The target is an Asp23/Gls24 family envelope stress response protein from Micromonospora. Its site combines the edge of a strand, a neighbouring helix and the adjoining loops.

Target sequence: MTTRPSTGPNPGTGMAAGTTGLSGDAADVARIAAQAASLVPGVSVVRPAAVRLDDRSVGLDLHLITWYGHSVPTIAETVRTVVADQVAAQTGLTVAVVTVTVDDLLVPGVDSSAAGAAAPEDG

Starting minibinder, 65 residues: DPLFLREYKFRIGFPEYKKEFEDFVKRHPIITEKDFVEFINSLPDVHMNEKGGFSFKDPYKKKHN

In silico complex, binder last:
Amino acid sequence: MTTRPSTGPNPGTGMAAGTTGLSGDAADVARIAAQAASLVPGVSVVRPAAVRLDDRSVGLDLHLITWYGHSVPTIAETVRTVVADQVAAQTGLTVAVVTVTVDDLLVPGVDSSAAGAAAPEDG
Amino acid sequence: DPLFLREYKFRIGFPEYKKEFEDFVKRHPIITEKDFVEFINSLPDVHMNEKGGFSFKDPYKKKHN
Repeated sequence: MTTRPSTGPNPGTGMAAGTTGLSGDAADVARIAAQAASLVPGVSVVRPAAVRLDDRSVGLDLHLITWYGHSVPTIAETVRTVVADQVAAQTGLTVAVVTVTVDDLLVPGVDSSAAGAAAPEDG
Repeated sequence: DPLFLREYKFRIGFPEYKKEFEDFVKRHPIITEKDFVEFINSLPDVHMNEKGGFSFKDPYKKKHN
């Protein structure tokens, strides 16, 4: 049977004007990208991805923080590859570019305040 | 982060730049924050970010120098 969005769009009168155009597709791409990046060994934190959709292609900007024990350049390359593969596989879009930026590296014992934030129960 | 912590994190996270960093340290008996920032920003894919850490941008294979 035909698949149709049950959310009848308010004709772009409010939605397109009120947002940057990041609706379901861009949000799904961002979620897939962040999830894929978080699965790479050595990745500690993945910030929400910035997504640029152009026609049938997508550009992604990722920011992440890594654990010690791996070279930062190596992890970044792995994340780029894994994210491109997963986004393409799950969305069918062509991934034109994945820009990966690693903003920090966590060292146990030196960054214990950051590691303590991993248990932010009620300190 | 104190400057010595940033130096330590760079050393363990970027073994690919070990020689460059050792040369930098050897040439600067006293390392100021400005010296360290200039060193980091001279590298092809690493820059000091606004928060005082460094950001490694996975290269797009851009050979612009």

Every structure and change in binding described here is computed, not measured. Each trial edits the template, meaning the best design so far, which stays the same unless a variant improves on it. Residues belong to the binder unless assigned to the target.

Problem: Is the I12M+F14R variant a weaker or stronger partner for the target?

Solution: Weaker, by prediction. In the template, I12 in the first helix rests against target Y68 and L105, and F14 in the next loop covers target V72 and P73. The variant has no reliable placement. Arginine probably suits that nonpolar patch poorly, though either edit could be responsible.

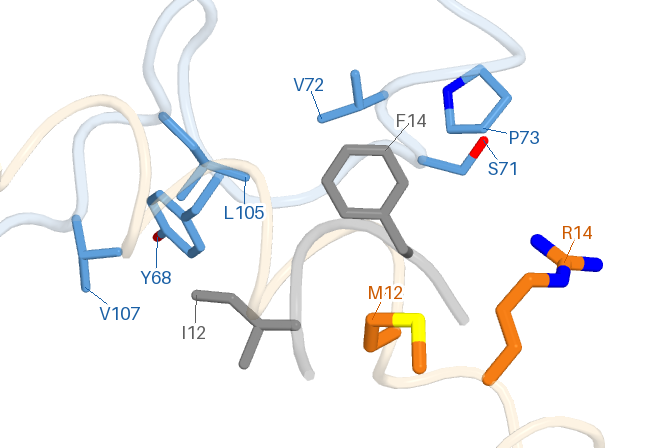
I12M+F14R overlaid near target Y68, V72, P73 and L105, with old side chains gray, new ones orange and target residues blue. In every panel, a dashed line is a polar contact in that particular model; the text counts only contacts that most of the models share.

Problem: Rank F14P+N49H against the template: which binds more strongly?

Solution: The template is predicted to. Proline removes the aromatic ring from target V72 and P73, while N49, in the first strand, only grazes target D103. The lost ring is the likelier cause, but the variant's pose is uncertain.

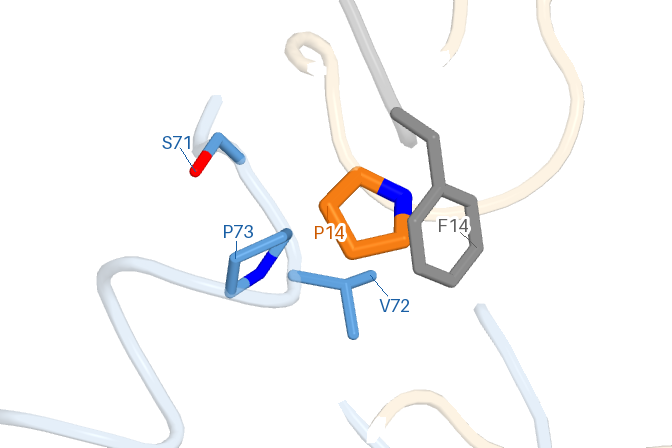
F14P overlaid beside target S71, V72 and P73.

Problem: Could K51M+K57P give the binder a tighter hold?

Solution: Yes, the modelled hold is tighter, and both loop edits enter the template. M51 removes a positive charge near target R47 and makes no lasting contact. K57 lay against target T99, whereas P57 just brushes target R80.

The backbone pairing also shifts: F54 now hydrogen-bonds to target V102, and F56 switches from target V102 to V100. S55 loses its hydrogen bond to target D103, and D58 its salt bridge to target R80. The new pairing or reduced repulsion may explain the gain, but neither edit can be credited alone.

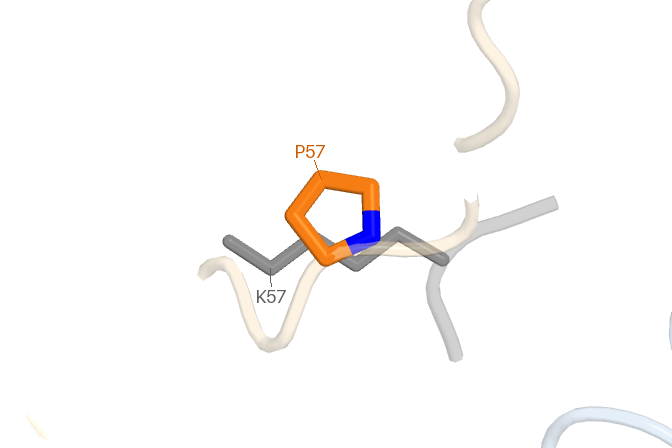
K57P in overlay, with no target residue near enough to draw.

Problem: Could F14Y+P15A cost the binder some of its grip?

Solution: Yes, the predicted grip loosens greatly, leaving no dependable pose. Tyrosine adds a hydroxyl to the ring lying on target V72 and P73, and alanine replaces the rigid proline against target S71. Added polarity or a floppier loop could be the cause.

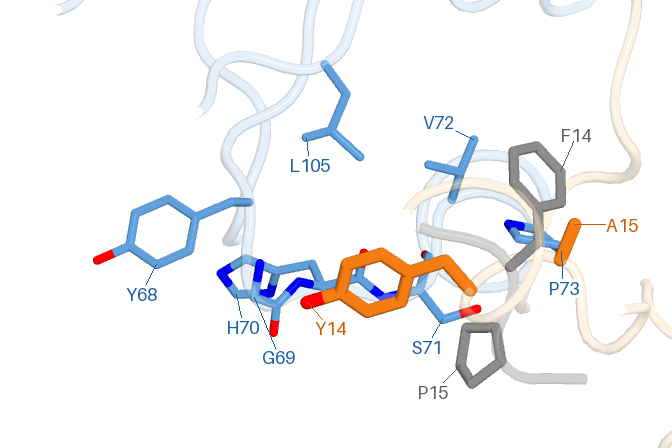
F14Y+P15A overlaid near target S71, V72 and P73.

Problem: Does K9L+F14M make a weaker or stronger partner?

Solution: Much weaker, as modelled, with no clear pose. K9, in the first helix, forms salt bridges with target D104 and D111 and a hydrogen bond to the backbone of target L105. Leucine's side chain can do neither, and methionine replaces the flat ring on target V72 and P73, so both edits may contribute.

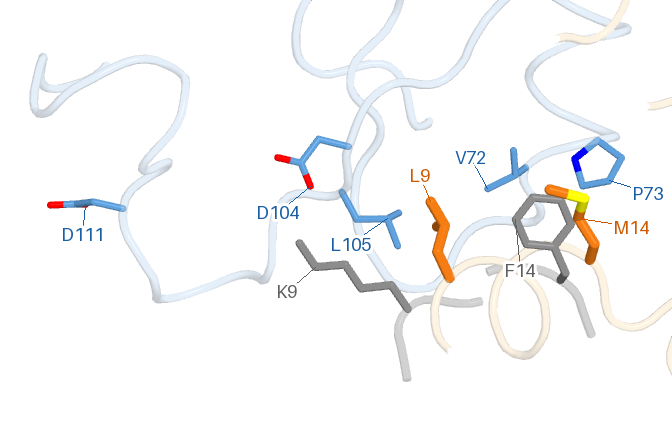
K9L+F14M with target V72, P73, D104, L105 and D111.

Problem: Which binds more strongly, K9S+P57Y or the template?

Solution: The template, by a wide predicted margin. Serine is uncharged and probably too short to span target D104 and D111. Tyrosine removes proline's backbone constraint near target R80. The variant cannot be placed reliably, and the two effects remain entangled.

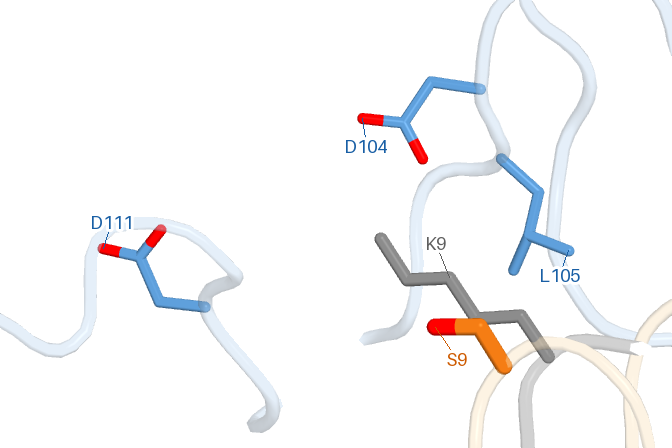
K9S with target D104, L105 and D111.

Problem: Could S55V tighten the binder's hold on the target?

Solution: Yes, the computed hold is far tighter, and V55 joins the template. In the second strand, serine's hydrogen bond to target T101 gives way to valine packing against the same residue. Branched valine favors strand geometry and can meet threonine's methyl group, which plausibly outweighs the lost bond.

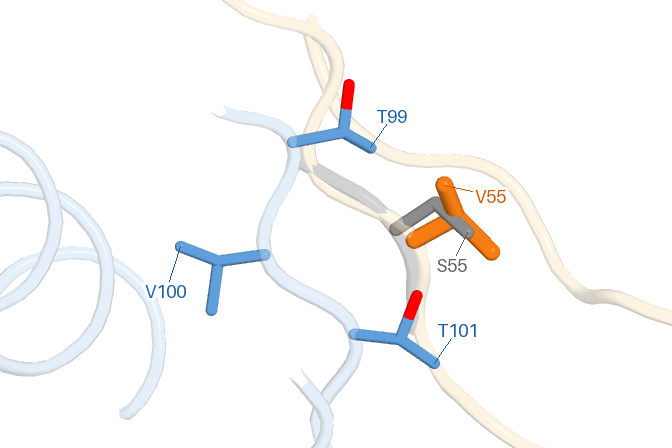
S55V with target T99, V100 and T101.

Problem: Could G13V+E16I cost the binder some grip?

Solution: Yes, a great deal in the prediction, and the pose becomes uncertain. G13 ends the first helix with a backbone hydrogen bond to target V72, where a side chain may not fit. Isoleucine also cannot replace the hydrogen bonds from loop residue E16 to target S71 and T74.

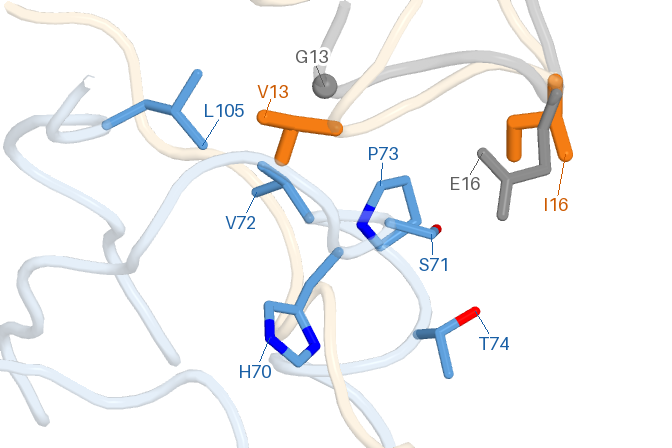
G13V+E16I overlaid near target S71, V72, P73 and T74.

Problem: Is the L5Q variant a weaker or stronger partner?

Solution: It is predicted to be far weaker, with no trustworthy pose. L5 only skims target D111 in this template, so its contacts do not explain the loss. Leucine may help hold the first helix in position.

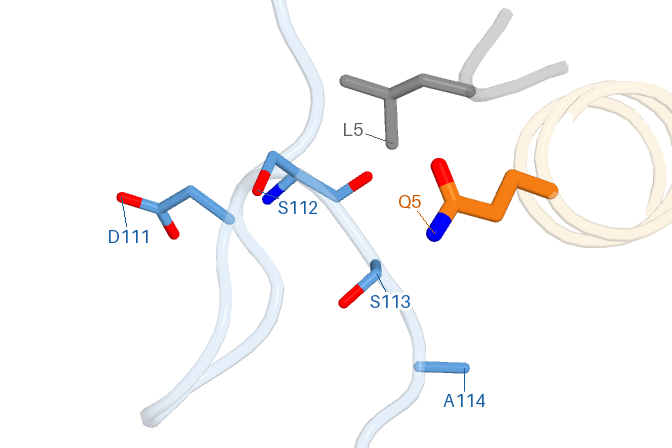
L5Q overlaid near target D111, S112, S113 and A114.

Problem: Rank F54S against the template: which binds more strongly?

Solution: The template is computed to bind far more strongly. F54, in the second strand, bonds to target V102 through its backbone, as serine could in principle, yet the variant finds no settled pose. The large ring may therefore support the strand's shape.

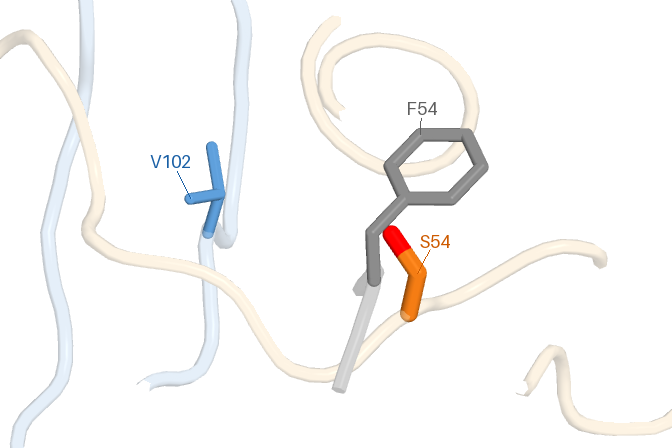
F54S overlaid beside target V102.

Problem: Could F54S+D58W give the binder a tighter hold?

Solution: No, the modelled hold is much looser, and the binder sits differently. Position 54 loses its backbone bond to target V102. Loop residue D58 had touched target V97 and hydrogen-bonded to the backbone of target V98, while tryptophan keeps no stable contact. F54S is very damaging alone, so tryptophan's share is unclear.

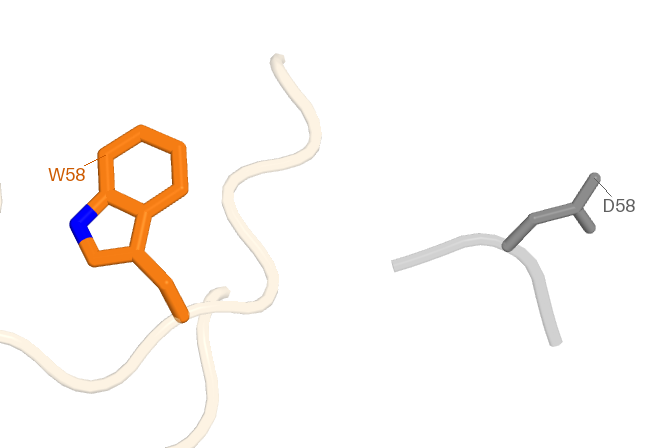
D58W in overlay, with no target residue within drawing distance.

Problem: Could I12A+F54R loosen the binder's grip?

Solution: Yes, the expected grip is much looser, with no reliable pose. Alanine shortens the side chain resting on target L105, and arginine puts a flexible, charged group in place of the ring opposite target V102. Either might unsettle the interface.

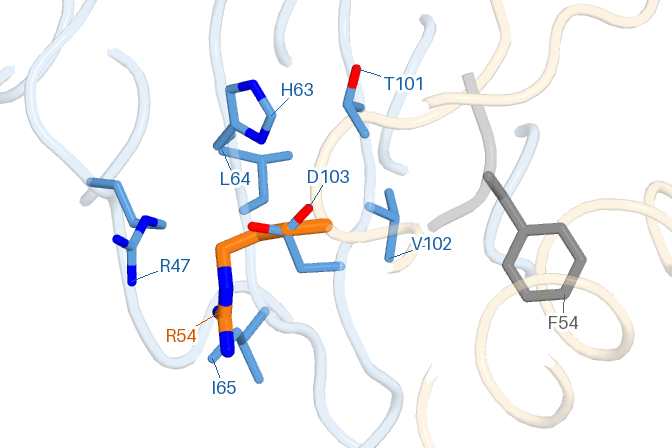
F54R overlaid near target R47, H63, V102 and D103.

Problem: Does F56V+P59H make a weaker or stronger partner?

Solution: Far weaker, by computation. F56, in the second strand, nestles among target V72, P73, A76, V100 and V102. Valine keeps the backbone bond to target V100 but packs only against target A76, probably underfilling this nonpolar hollow. H59 also loses proline's contact with target R80, and E16 its bond to target T74.

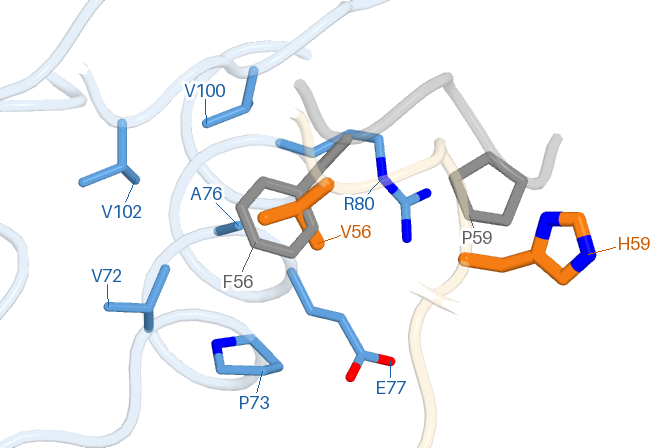
F56V+P59H with target V72, P73, A76, R80, V100 and V102.

Problem: Which binds more strongly, G53W+D58E or the template?

Solution: The template is far ahead in the prediction. W53, in the second strand, lies against target H63, T101 and D103, where glycine made only glancing contacts. However, E58 gives up target V97 and V98 and merely grazes target R80, which P59 no longer rests on. Glutamate may be too long, or tryptophan may displace the strand.

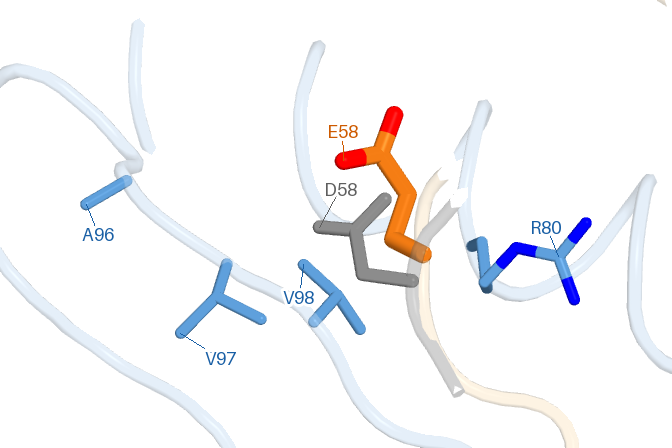
D58E with target R80, A96, V97 and V98.

Problem: Could G13L+P15H tighten the binder's hold?

Solution: No, the predicted hold is much looser and the pose unresolved. Leucine adds bulk where glycine's backbone meets target V72, and histidine replaces the proline on target S71. This again suggests a closely fitted turn, although neither edit is isolated.

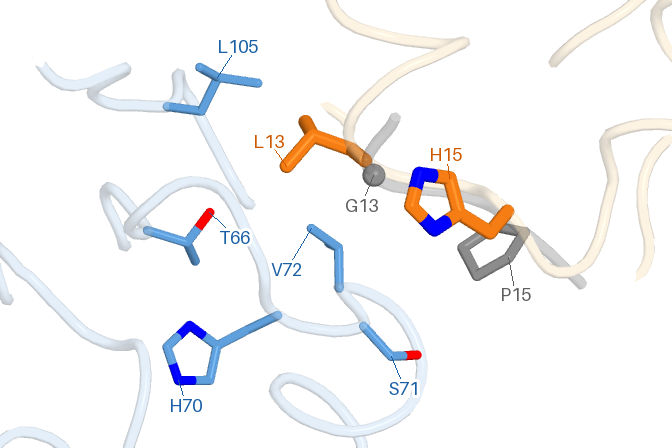
G13L+P15H with target H70, S71, V72 and L105.

Problem: Could M51K+F54Y cost the binder some of its grip?

Solution: No, the modelled grip tightens, and both edits pass into the template. Position 51 has no lasting target contact before or after, and Y54 retains a ring and the backbone bond to target V102. Elsewhere, D58 gains packing against target R80, F56 loses it against target V102, and D1 nears the like-charged target D111. These mixed changes do not clearly explain the gain.

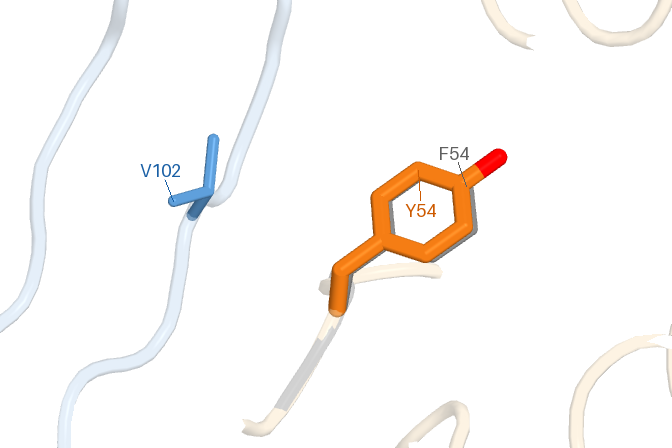
F54Y beside target V102.

Problem: Is the E16D+Y54F variant a weaker or stronger partner?

Solution: Much weaker, as predicted, with no dependable placement. Aspartate keeps the charge of E16 but may fall short of target S71 and T74. Earlier templates paired with target V102 using F54, so suspicion falls mainly on E16D, without proof.

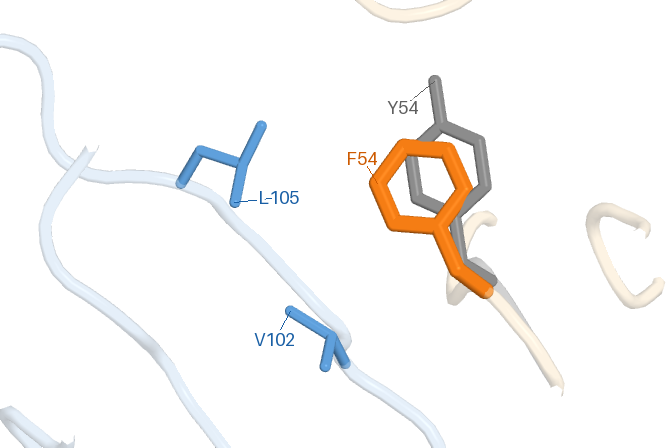
Y54F with target V102 and L105.

Problem: Rank E20D+D58N against the template: which binds more strongly?

Solution: The template, by a large computed margin. Position 20, in the second helix, has no stable target contact in either form. N58 loses aspartate's contacts with target R80, V97 and V98, and the binder shifts, taking Y8 off target V107 and I12 off target L105. The charge at 58 may help anchor the loop, though E20D could act through the fold.

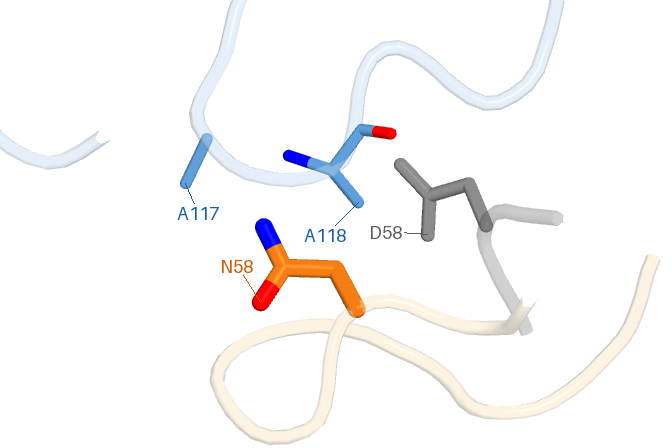
D58N in overlay with target A117 and A118.

Problem: Could D58K+K62Y give the binder a tighter hold?

Solution: No, a looser hold is predicted. Loop residue Y62 gains packing against target R80 that lysine lacked, but K58 loses the contacts with target R80, V97 and V98. A positive charge beside that arginine is plausibly unfavorable.

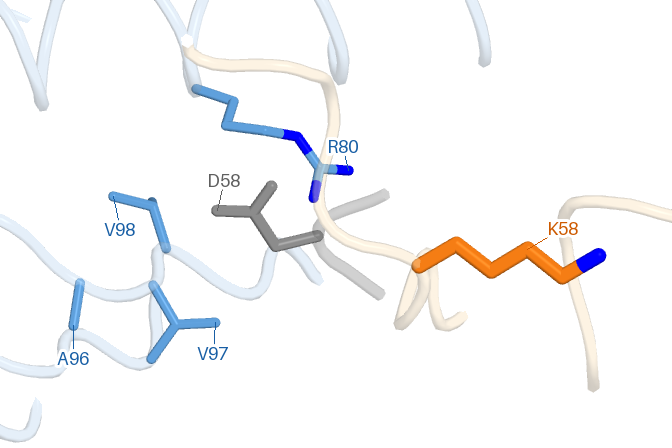
D58K with target R80, A96, V97 and V98.

The best design overall carries F54Y+S55V+K57P, with K51 restored, and is predicted to bind far more strongly than the start, through a confidently modelled interface.

Final sequence: DPLFLREYKFRIGFPEYKKEFEDFVKRHPIITEKDFVEFINSLPDVHMNEKGGYVFPDPYKKKHN

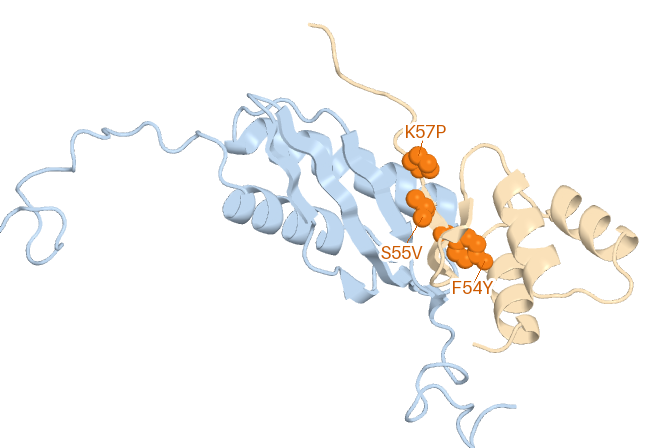
The final complex, with the target pale blue, the binder pale orange and the side chains of F54Y+S55V+K57P as orange spheres.

The predictions favor a binder strand that pairs with the backbone of target V100 and V102. It does best with an aromatic residue at 54, valine at 55 and phenylalanine at 56 reaching target V72, P73 and A76. Valine is the one gain traced to a single edit, although its packing on target T101 is not a steady feature of the final complex. Beyond the strand, the favored loop has proline at 57, a short, acidic D58 by target R80 and V98, and P59 against target R80.

In the first helix and its loop, the predictions favor positive K9 between target D104 and D111, with L5, Y8 and I12 offering nonpolar surface to target V110, V107 and L105. Around target S71 to T74, they favor tiny G13, aromatic F14, rigid P15 and the long, hydrogen-bonding E16.

The clearest edits to avoid are L5Q and F54S. On the less certain evidence of paired edits, the predictions also disfavor adding bulk at 13, replacing F14 or D58, removing the charge at 9, and shortening the side chains at 16 or 56.